# Substitutions in a minibinder against alanine racemase

A proline stands out on this patch of bacterial alanine racemase, its ring sitting beside a leucine in a surface loop near two lysine-bearing helices. The enzyme interconverts L- and D-alanine, supplying the D form for the cell wall.

Target sequence: MQSLLATKSISDALSLSPHVTSALEIDTEAIAYNYNTLKKQLPQSICGAVLKADAYGFGIQAVAPVLAQQGCQHFFVAHIEEGIFLRNLLKTPTIYVLSGILPNTEEYFIEHSLTPILNDFNMVKNWAAESQKRDKKLPCGLHIDTGMRRNGFDQLDLEKLFKDLTLLKFLDVHFIMSHLVSSHAPHDSLNDQQKELFDQIRKKFPLTKASLADTGGIYLDPTFHYDLIRPGKGLFGLYTPPKDHPSLKSCLRFLGRILQVRTAYKGESVGYGASHTLTRDSKLATIGVGFADGYDLRLSNNAFIAFGQFKAPVLGRISMDYTVIDVTDIPESLCYVGGWAELVNQAITLDTLAHSLGTHSRALSTGFTSRVTRVYR

Starting minibinder, 67 residues: SERERVKKEVDDFQSFVLAHRDFFKDDKYSFIDAQAYYYKFLDTGDQDALKKAEKIEKRFYDKWAAQ

Folding the sequences together gives this model.
Amino acid sequence: MQSLLATKSISDALSLSPHVTSALEIDTEAIAYNYNTLKKQLPQSICGAVLKADAYGFGIQAVAPVLAQQGCQHFFVAHIEEGIFLRNLLKTPTIYVLSGILPNTEEYFIEHSLTPILNDFNMVKNWAAESQKRDKKLPCGLHIDTGMRRNGFDQLDLEKLFKDLTLLKFLDVHFIMSHLVSSHAPHDSLNDQQKELFDQIRKKFPLTKASLADTGGIYLDPTFHYDLIRPGKGLFGLYTPPKDHPSLKSCLRFLGRILQVRTAYKGESVGYGASHTLTRDSKLATIGVGFADGYDLRLSNNAFIAFGQFKAPVLGRISMDYTVIDVTDIPESLCYVGGWAELVNQAITLDTLAHSLGTHSRALSTGFTSRVTRVYR
Amino acid sequence: SERERVKKEVDDFQSFVLAHRDFFKDDKYSFIDAQAYYYKFLDTGDQDALKKAEKIEKRFYDKWAAQ
């Protein structure tokens, strides 16, 4: 009874699927809440949505309609394939492709009504030529590199553009953009340096909208907001706002089925290479989640799995398909064959796991494989 | 120098249009024409380009003044 009151209810879909071995429960109401919370920070700017990498691993097919229902009209993906898929889900919003456009692929953008972000002068030249051929101002964005050195116009390409500026008359340039390298660190001088450079370049495009900020940029000085914001991590609660701002909600619970419970004795080893030796007589559970599901191998001997308010340590090396945990101190009412263990919840977050691994939460969320059942609520 | 005056003129024109961007929202491509003529002058010394740029710029200031 006590344990049942301490845990979140299992979704109806999982209750009807006794054969499912692992699941991601994804709270789409939390995603909608996060979008609106971020949007409220932006009274003078449009709030977009970045859904690259299958909506950060959370499932673009389920997430995109939720954000569209909240009134989001501007969506960002990395690659054209993601844009084509998203266009099949959403007919009217603008879909920007951040990677730009490869030579001889212009027809795919036009066929699917996708808007490329032009990252260099050759992209501008080729897109303008396509616009001229079709006698139509094709839509695009311009990305100006202000320090990331990943995408966008460098100084040489800007010089080329300004020597042939009338090319822009053939285009419908929705905005110019750049990308902050240190938005997570509000006191890093790189934020102001990039903003100053972006402002110098933006001044040369006074009648074009501007976009600089990602999720982290929302919480910098409001002069970083410009016309259009590109939150990604914040949509999924993978960002912690400053204390004087509303919190974002976690949207994820990661569940593993308890497959076997066994007794093991002091001095016996657990897992590949016998990498853990029991220091006491113990009760062990085998969880139907391994590193082939996206539960990182480096969590071996280095994580806890939850049963309500109780936690069980991971013992030994995580297998491809299985994780063994010490359930000696877990009440039997919470840990039984066919029951669920929580690998990620409100207390054991993706950020908690990422910190212990020296990585980012989005590297973990994009690592969940198709073997894990997604359930949306 | 003429070149330095024109650099400042282009900068001031860009600042003026930015400050009144809602008023000039439908003049984007005309503004690009003026910029292109100014940058042609700055690159090559083309006096005809300078005259064309200044003519377009005057239309922007006249439009603002007439409201």
């Amino acid at each position: 009874m006590q344990s049942l009151l301490a845990t979140k209810s299992i979704s109806d879909a999982l209750s009807l699927s006794p054969h499912v071995t692992s699941a991601l429960e994804i709270d789409t109401e939390a995603i909608a809440y996060n979008y609106n919370t971020l949007k409220k920070q932006l009274p003078q700017s449009i709030c977009g949505a970045v859904l690259k990498a299958d909506a950060y691993g959370f499932g673009i097919q389920a997430v995109a309609p939720v954000l569209a229902q909240q009134g989001c009209q501007h969506f960002f993906v990395a690659h054209i394939e993601e844009g084509i898929f998203l266009r099949n889900l959403l007919k009217t919003p603008t879909i920007y492709v951040l990677s730009g456009i490869l030579p001889n692929t212009e027809e795919y953008f036009i066929e699917h009504s996708l808007t490329p972000i032009l990252n260099d002068f050759n992209m501008v030249k080729n897109w303008a030529a396509e616009s001229q051929k079709r006698d139509k101002k094709l839509p695009c964005g311009l990305h100006i590199d202000t320090g990331m050195r990943r995408n966008g116009f460098d100084q040489l390409d800007l010089e080329k553009l300004f020597k042939d500026l009338t090319l822009l008359k053939f285009l419908d340039v929705h905005f110019i953009m750049s990308h902050l390298v240190s938005s997570h660190a509000p006191h890093d001088s790189l934020n102001d340096q990039q903003k100053e450079l972006f402002d110098q370049i933006r001044k040369k495009f006074p009648l074009t909208k501007a976009s600089l900020a990602d999720t982290g940029g929302i919480y910098l000085d409001p002069t970083f907001h410009y016309d259009l914001i590109r939150p990604g991590k914040g949509l999924f609660g993978l960002y912690t706002p400053p204390k004087d701002h509303p919190s974002l909600k976690s949207c994820l619970r990661f569940l593993g089925r308890i497959l076997q419970v066994r007794t093991a004795y002091k001095g016996e080893s657990v897992g590949y290479g016998a990498s853990h030796t029991l220091t006491r007589d113990s009760k062990l559970a085998t969880i139907g989640v391994g590193f082939a599901d996206g539960y990182d191998l480096r969590l071996s001997n280095n994580a806890f799995i939850a049963f309500g308010q109780f936690k069980a340590p991971v013992l030994g090396r995580i297998s491809m398909d299985y994780t063994v945990i010490d359930v000696t101190d877990i009440p039997e009412s919470l840990c039984y064959v066919g029951g669920w263990a929580e690998l990620v919840n409100q207390a054991i977050t993706l950020d908690t796991l990422a910190h212990s691994l020296g990585t980012h939460s989005r590297a973990l969320s994009t690592g969940f494989t198709s073997r894990v059942t997604r359930v949306y609520r | 120098s003429e070149r330095e005056r024109v650099k400042k003129e282009v900068d001031d024109f860009q600042s003026f249009v930015l400050a009144h961007r809602d008023f000039f929202k439908d003049d984007k491509y005309s503004f690009i024409d003026a910029q292109a003529y100014y940058y042609k002058f700055l690159d090559t010394g083309d006096q005809d380009a300078l005259k064309k740029a200044e003519k377009i710029e005057k239309r922007f200031y006249d439009k603002w003044a007439a409201q």

The binder's first helix lay along target residues R202 to L207, including that proline, P206. Its second helix met the same loop and the target stretch from F162 to K169. Each candidate carried one substitution in the binder and was compared with the working design, the best found up to that point. All structures and effects described here were predicted, and none was measured.

## A36T

A36, in the binder's second helix, only grazed target L165 and T166. With threonine there, predicted affinity was essentially unchanged, and the substitution was not kept. T36 rested against target T166, while binder F31 lost its contact with target L207. The position appeared to have room for a slightly larger side chain without rewarding it.

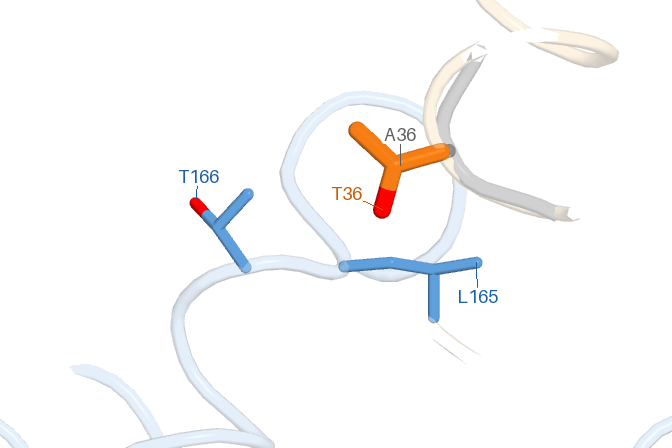
A36T near target L165 and T166, with the old side chain in gray, the new one in orange and target residues in blue. In every panel, a dashed line is a polar contact in that particular model; the discussion ignores those that don't recur across predictions.

## Q35K

Binder Q35 lay against target L165 and hydrogen-bonded to the backbone of K204. Lysine made predicted binding far weaker, and the starting design stayed in place. No reliable pose emerged, so the new contacts were unknown. A longer, positively charged side chain may have been hard to accommodate between a leucine and a lysine-rich helix end.

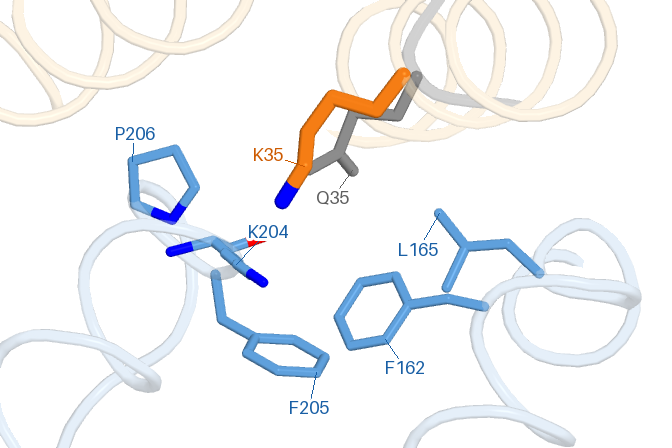
Q35K overlaid on the earlier pose, with target F162, L165, K204, F205 and P206.

## D33F

D33, in the second helix, leaned on target K169 and formed a salt bridge with it. The modelled interface deteriorated sharply with phenylalanine, which was discarded. This candidate could not be placed on the target with confidence. Losing the charge pair was a plausible cause, although the ring's bulk could also have contributed.

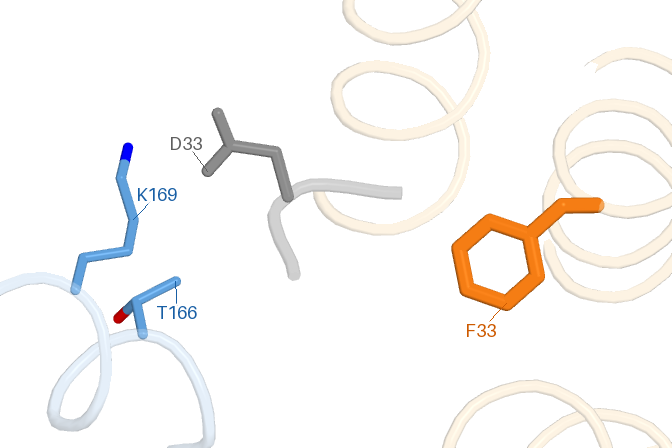
D33F overlaid on the earlier pose, with target T166 and K169.

## L18E

In the binder's first helix, L18 packed against target P206. Predicted affinity decreased greatly with glutamate, so leucine stayed. E18 still touched P206 and even formed a salt bridge with target R202. A carboxylate pays heavily for giving up its surrounding water, and the new charge pair probably could not compensate for replacing a hydrophobic partner of the proline ring.

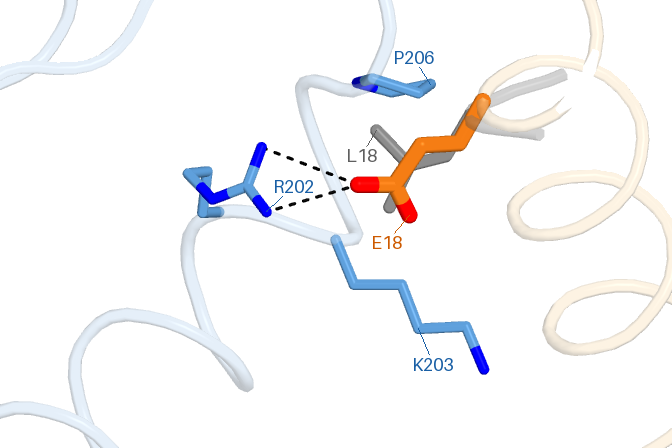
L18E with target R202, K203 and P206.

## S15D

S15, also in the first helix, made a hydrogen bond to target K203. Aspartate gave stronger predicted binding, and this candidate became the working design. D15 formed a salt bridge with K203. Binder L18 also gained contact with that lysine, while F31 lost contact with target L207. The likely benefit was a charged partner for the lysine at a position that was already polar.

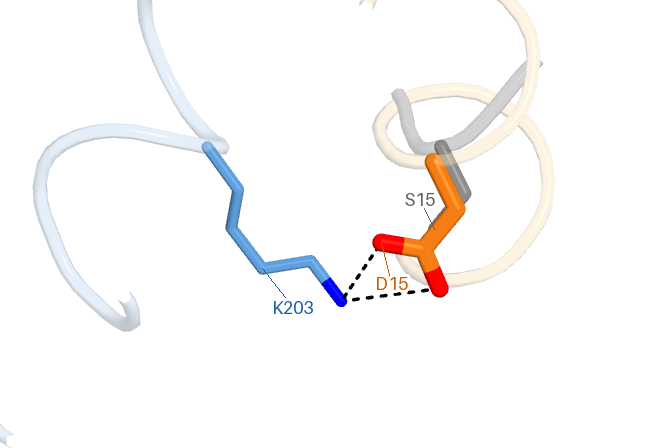
S15D beside target K203.

## Y29D

Y29, in the second helix, rested against target K137 and K169 and hydrogen-bonded to the backbone of L171. The modelled interface improved with aspartate, and the working design now carried S15D+Y29D.

D29 formed a salt bridge with K137 and still touched K169. Elsewhere, binder K28 gained a hydrogen bond to target T208, while binder R21 lost its bond to that residue's backbone. Between two lysines, a small acid apparently fitted better than a large aromatic ring, even at the cost of the bond to L171.

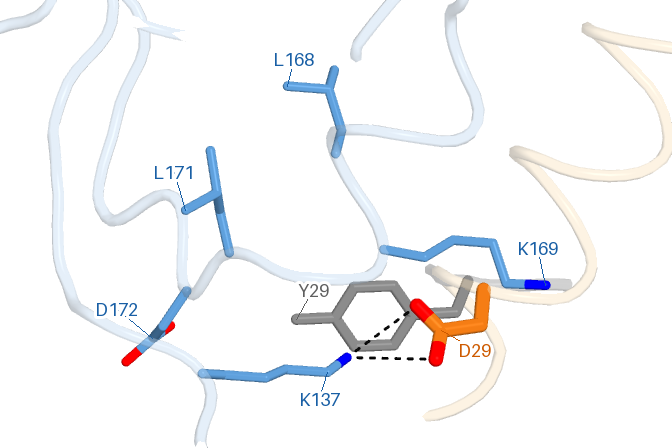
Y29D with target K137, L168, K169, L171 and D172.

## H20N

H20, in the first helix, had no persistent contact with the target. Changing it to asparagine left predicted binding about the same, and the change was not adopted. N20 made no lasting contact either, which probably explained why the exchange mattered so little.

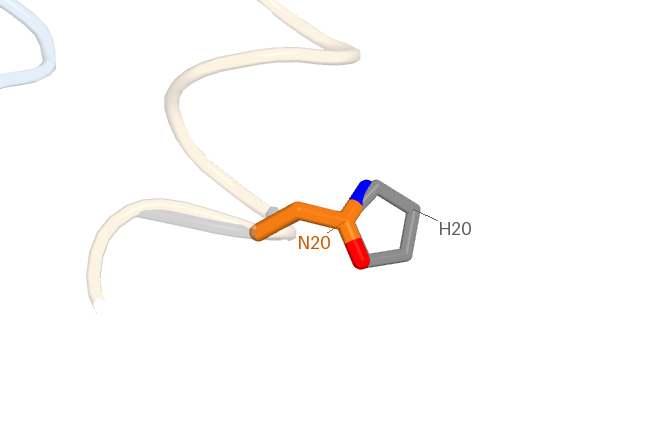
H20N, with no target residue close enough to be drawn.

## V17F

Binder V17 sat against target P206 and L207. Phenylalanine caused a large decrease in predicted affinity and was dropped. F17 touched both residues, but other binder side chains lost their partners: L18 left target K203, R21 lost its salt bridge with target D227, and F24 came off target L207. The ring was probably too bulky, displacing its neighbours from the target.

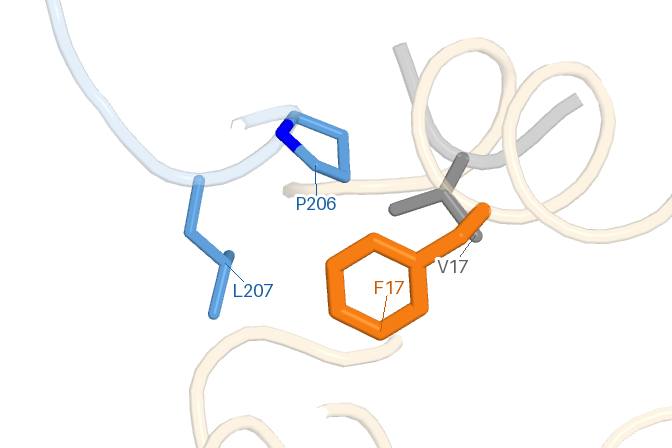
V17F against target P206 and L207.

## F24Q

F24, in the binder's first helix, packed against target L207. Predicted binding was much weaker with glutamine, and the working design stood. Q24 only brushed the leucine. A flexible, polar amide seemed a poor replacement for the broad hydrophobic face of a phenyl ring.

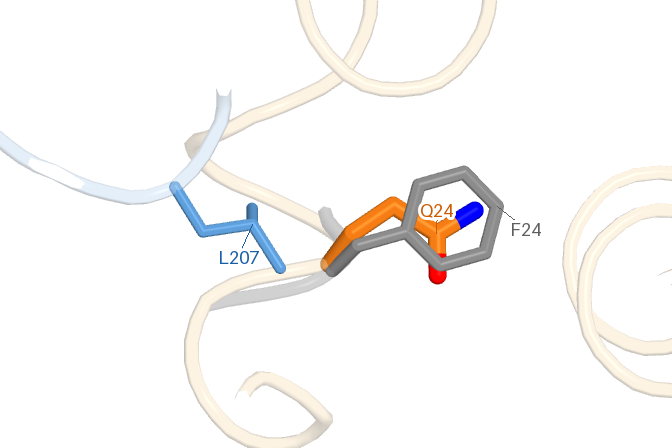
F24Q beside target L207.

## D11N

Binder D11 had formed a salt bridge with target K203 in the starting design, but in the working design it hardly reached that lysine. Asparagine made no appreciable difference to the modelled interface and was not retained. N11 was just as marginal a contact. With binder D15 now paired with K203, the charge at position 11 was presumably dispensable.

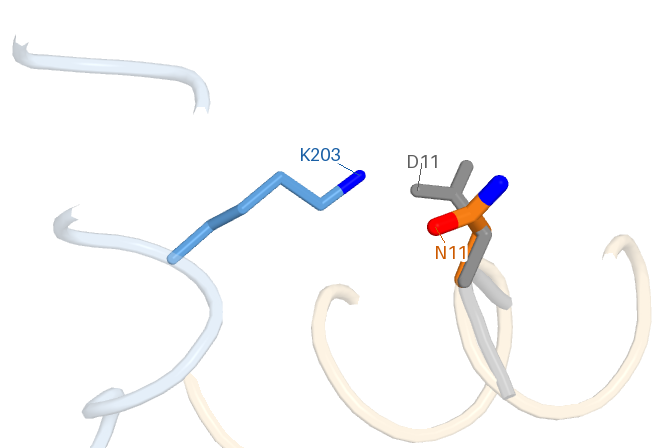
D11N near target K203.

## Q35N

Binder Q35 still contacted target L165 and hydrogen-bonded to the backbone of K204. Predicted affinity held steady with asparagine, so glutamine remained. N35 preserved both interactions despite being one carbon shorter. Taken with Q35K, this suggested that the position suited a neutral amide, with some latitude in length.

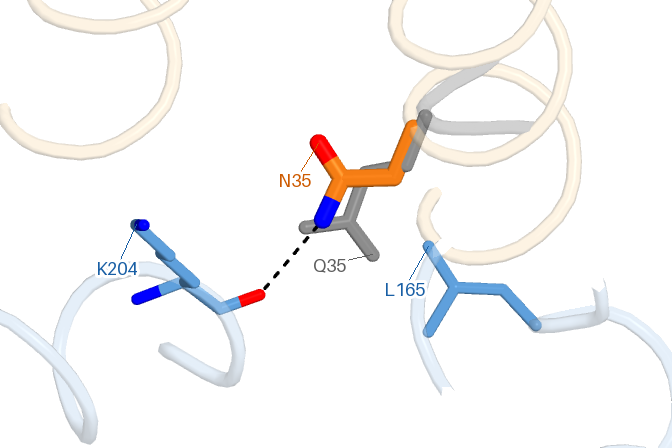
Q35N with target L165 and K204.

## Q14D

Q14, in the first helix, lay against target K203 and K204. With aspartate, predicted binding was neither clearly stronger nor weaker, and the working design was unchanged. D14 touched only K203 and formed no salt bridge, while binder Y39 lost contact with target L165. Merely putting an acid near lysines did not appear to be enough.

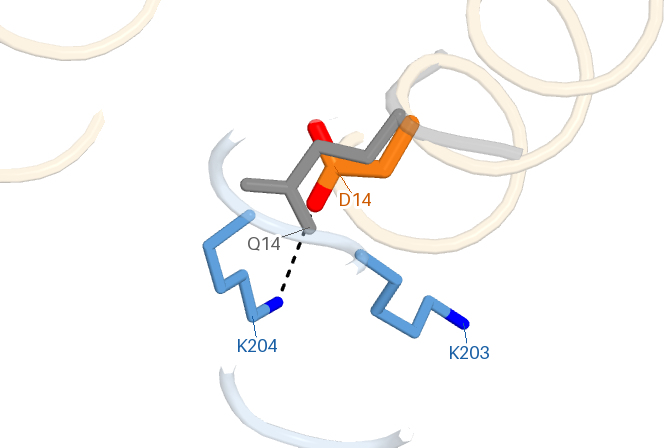
Q14D near target K203 and K204.

## F24W

Binder F24 had target L207 as its packing partner. The modelled interface deteriorated with tryptophan, though less than it had with glutamine, and phenylalanine was kept. W24 still packed against L207, so the contacts did not explain the decline. Together, the two substitutions suggested that both hydrophobic character and ring shape mattered.

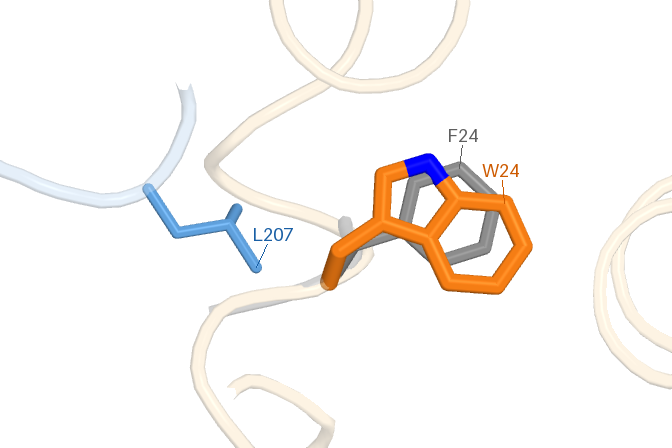
F24W beside target L207.

## V17S

Binder V17 touched both P206 and L207 in the target loop. Serine left predicted affinity roughly level and was not carried forward. S17 contacted only P206. Binder R21 moved against target L207, and L18 lost contact with target K203. Since a smaller residue was tolerated and phenylalanine was not, limited space seemed to be the main constraint.

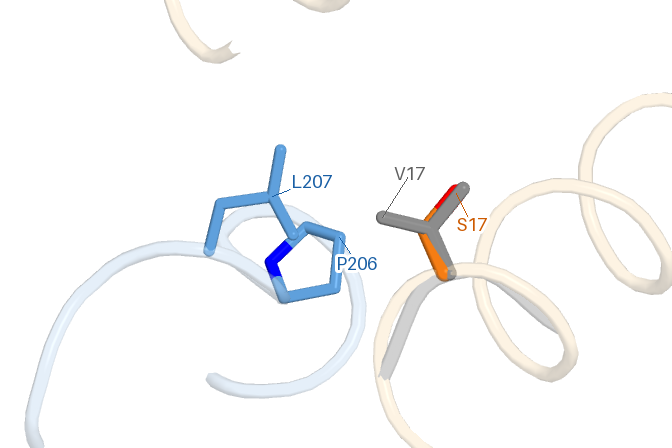
V17S with target P206 and L207.

## K25E

K25, in a binder loop, made only glancing contact with target L207. Reversing its charge had little effect on predicted binding, and lysine stayed. E25 likewise skimmed the leucine, probably too far toward the edge of the interface for its charge to count.

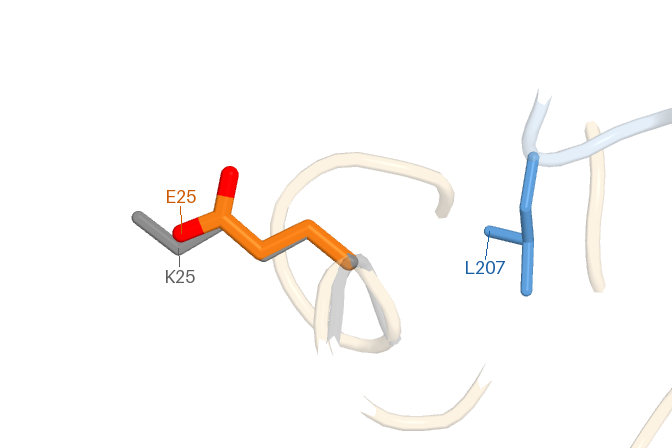
K25E near target L207.

## K28E

K28, in the second helix, packed against target L207 and hydrogen-bonded to target T208 and the backbone of V173. Predicted affinity decreased with glutamate, which was not adopted. E28 kept the L207 contact but lost both hydrogen bonds, and binder F24 slipped off L207. Lysine can donate hydrogen bonds to oxygen atoms, whereas a charged glutamate cannot, which likely accounted for part of the loss.

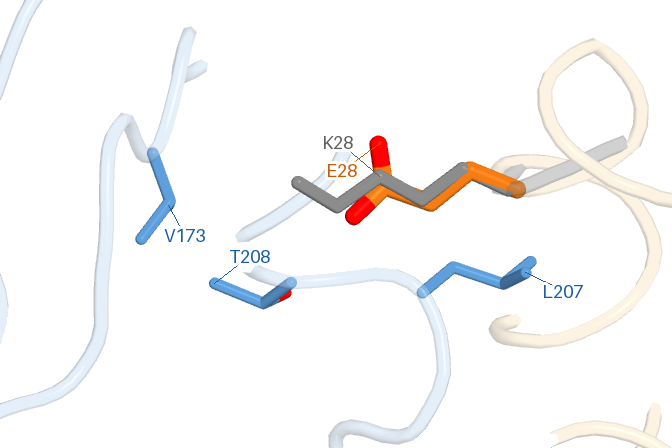
K28E with target V173, L207 and T208.

## The final design

The best design overall was S15D+Y29D. Its predicted binding was far stronger than that of the starting design, and its interface was modelled with confidence.

Final sequence: SERERVKKEVDDFQDFVLAHRDFFKDDKDSFIDAQAYYYKFLDTGDQDALKKAEKIEKRFYDKWAAQ

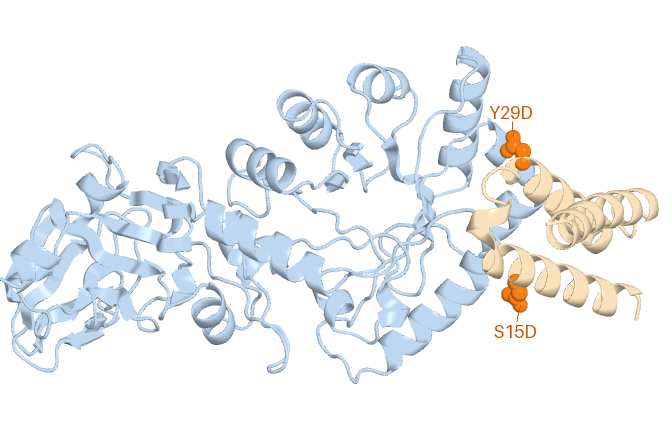
The final complex, with the target in pale blue, the binder in pale orange and the side chains that differ from the start as orange spheres.

## What this target wants from a binder

The predictions favored well-fitted hydrophobic cover for target P206 and L207: leucine at binder position 18, phenylalanine at 24 and a small residue at 17. Binder F31 added contact with P206, while I32 and Y39 covered the helix around target L165, although these three were never varied.

Around that core, the models favored aspartates at binder positions 15, 29 and 33, paired with target K203, K137 and K169 respectively. They also preferred a hydrogen-bonding lysine at 28 and a neutral amide at 35 for the backbone of target K204. Binder positions 11, 14, 20, 25 and 36 tolerated the substitutions tried without a clear gain.

The predictions argued against a bulky ring at binder position 17 or 33, glutamine or tryptophan at 24, lysine at 35, and glutamate at 18 or 28. On this lysine-rich site, they favored added negative charge only where it paired with a lysine and left the hydrophobic core intact.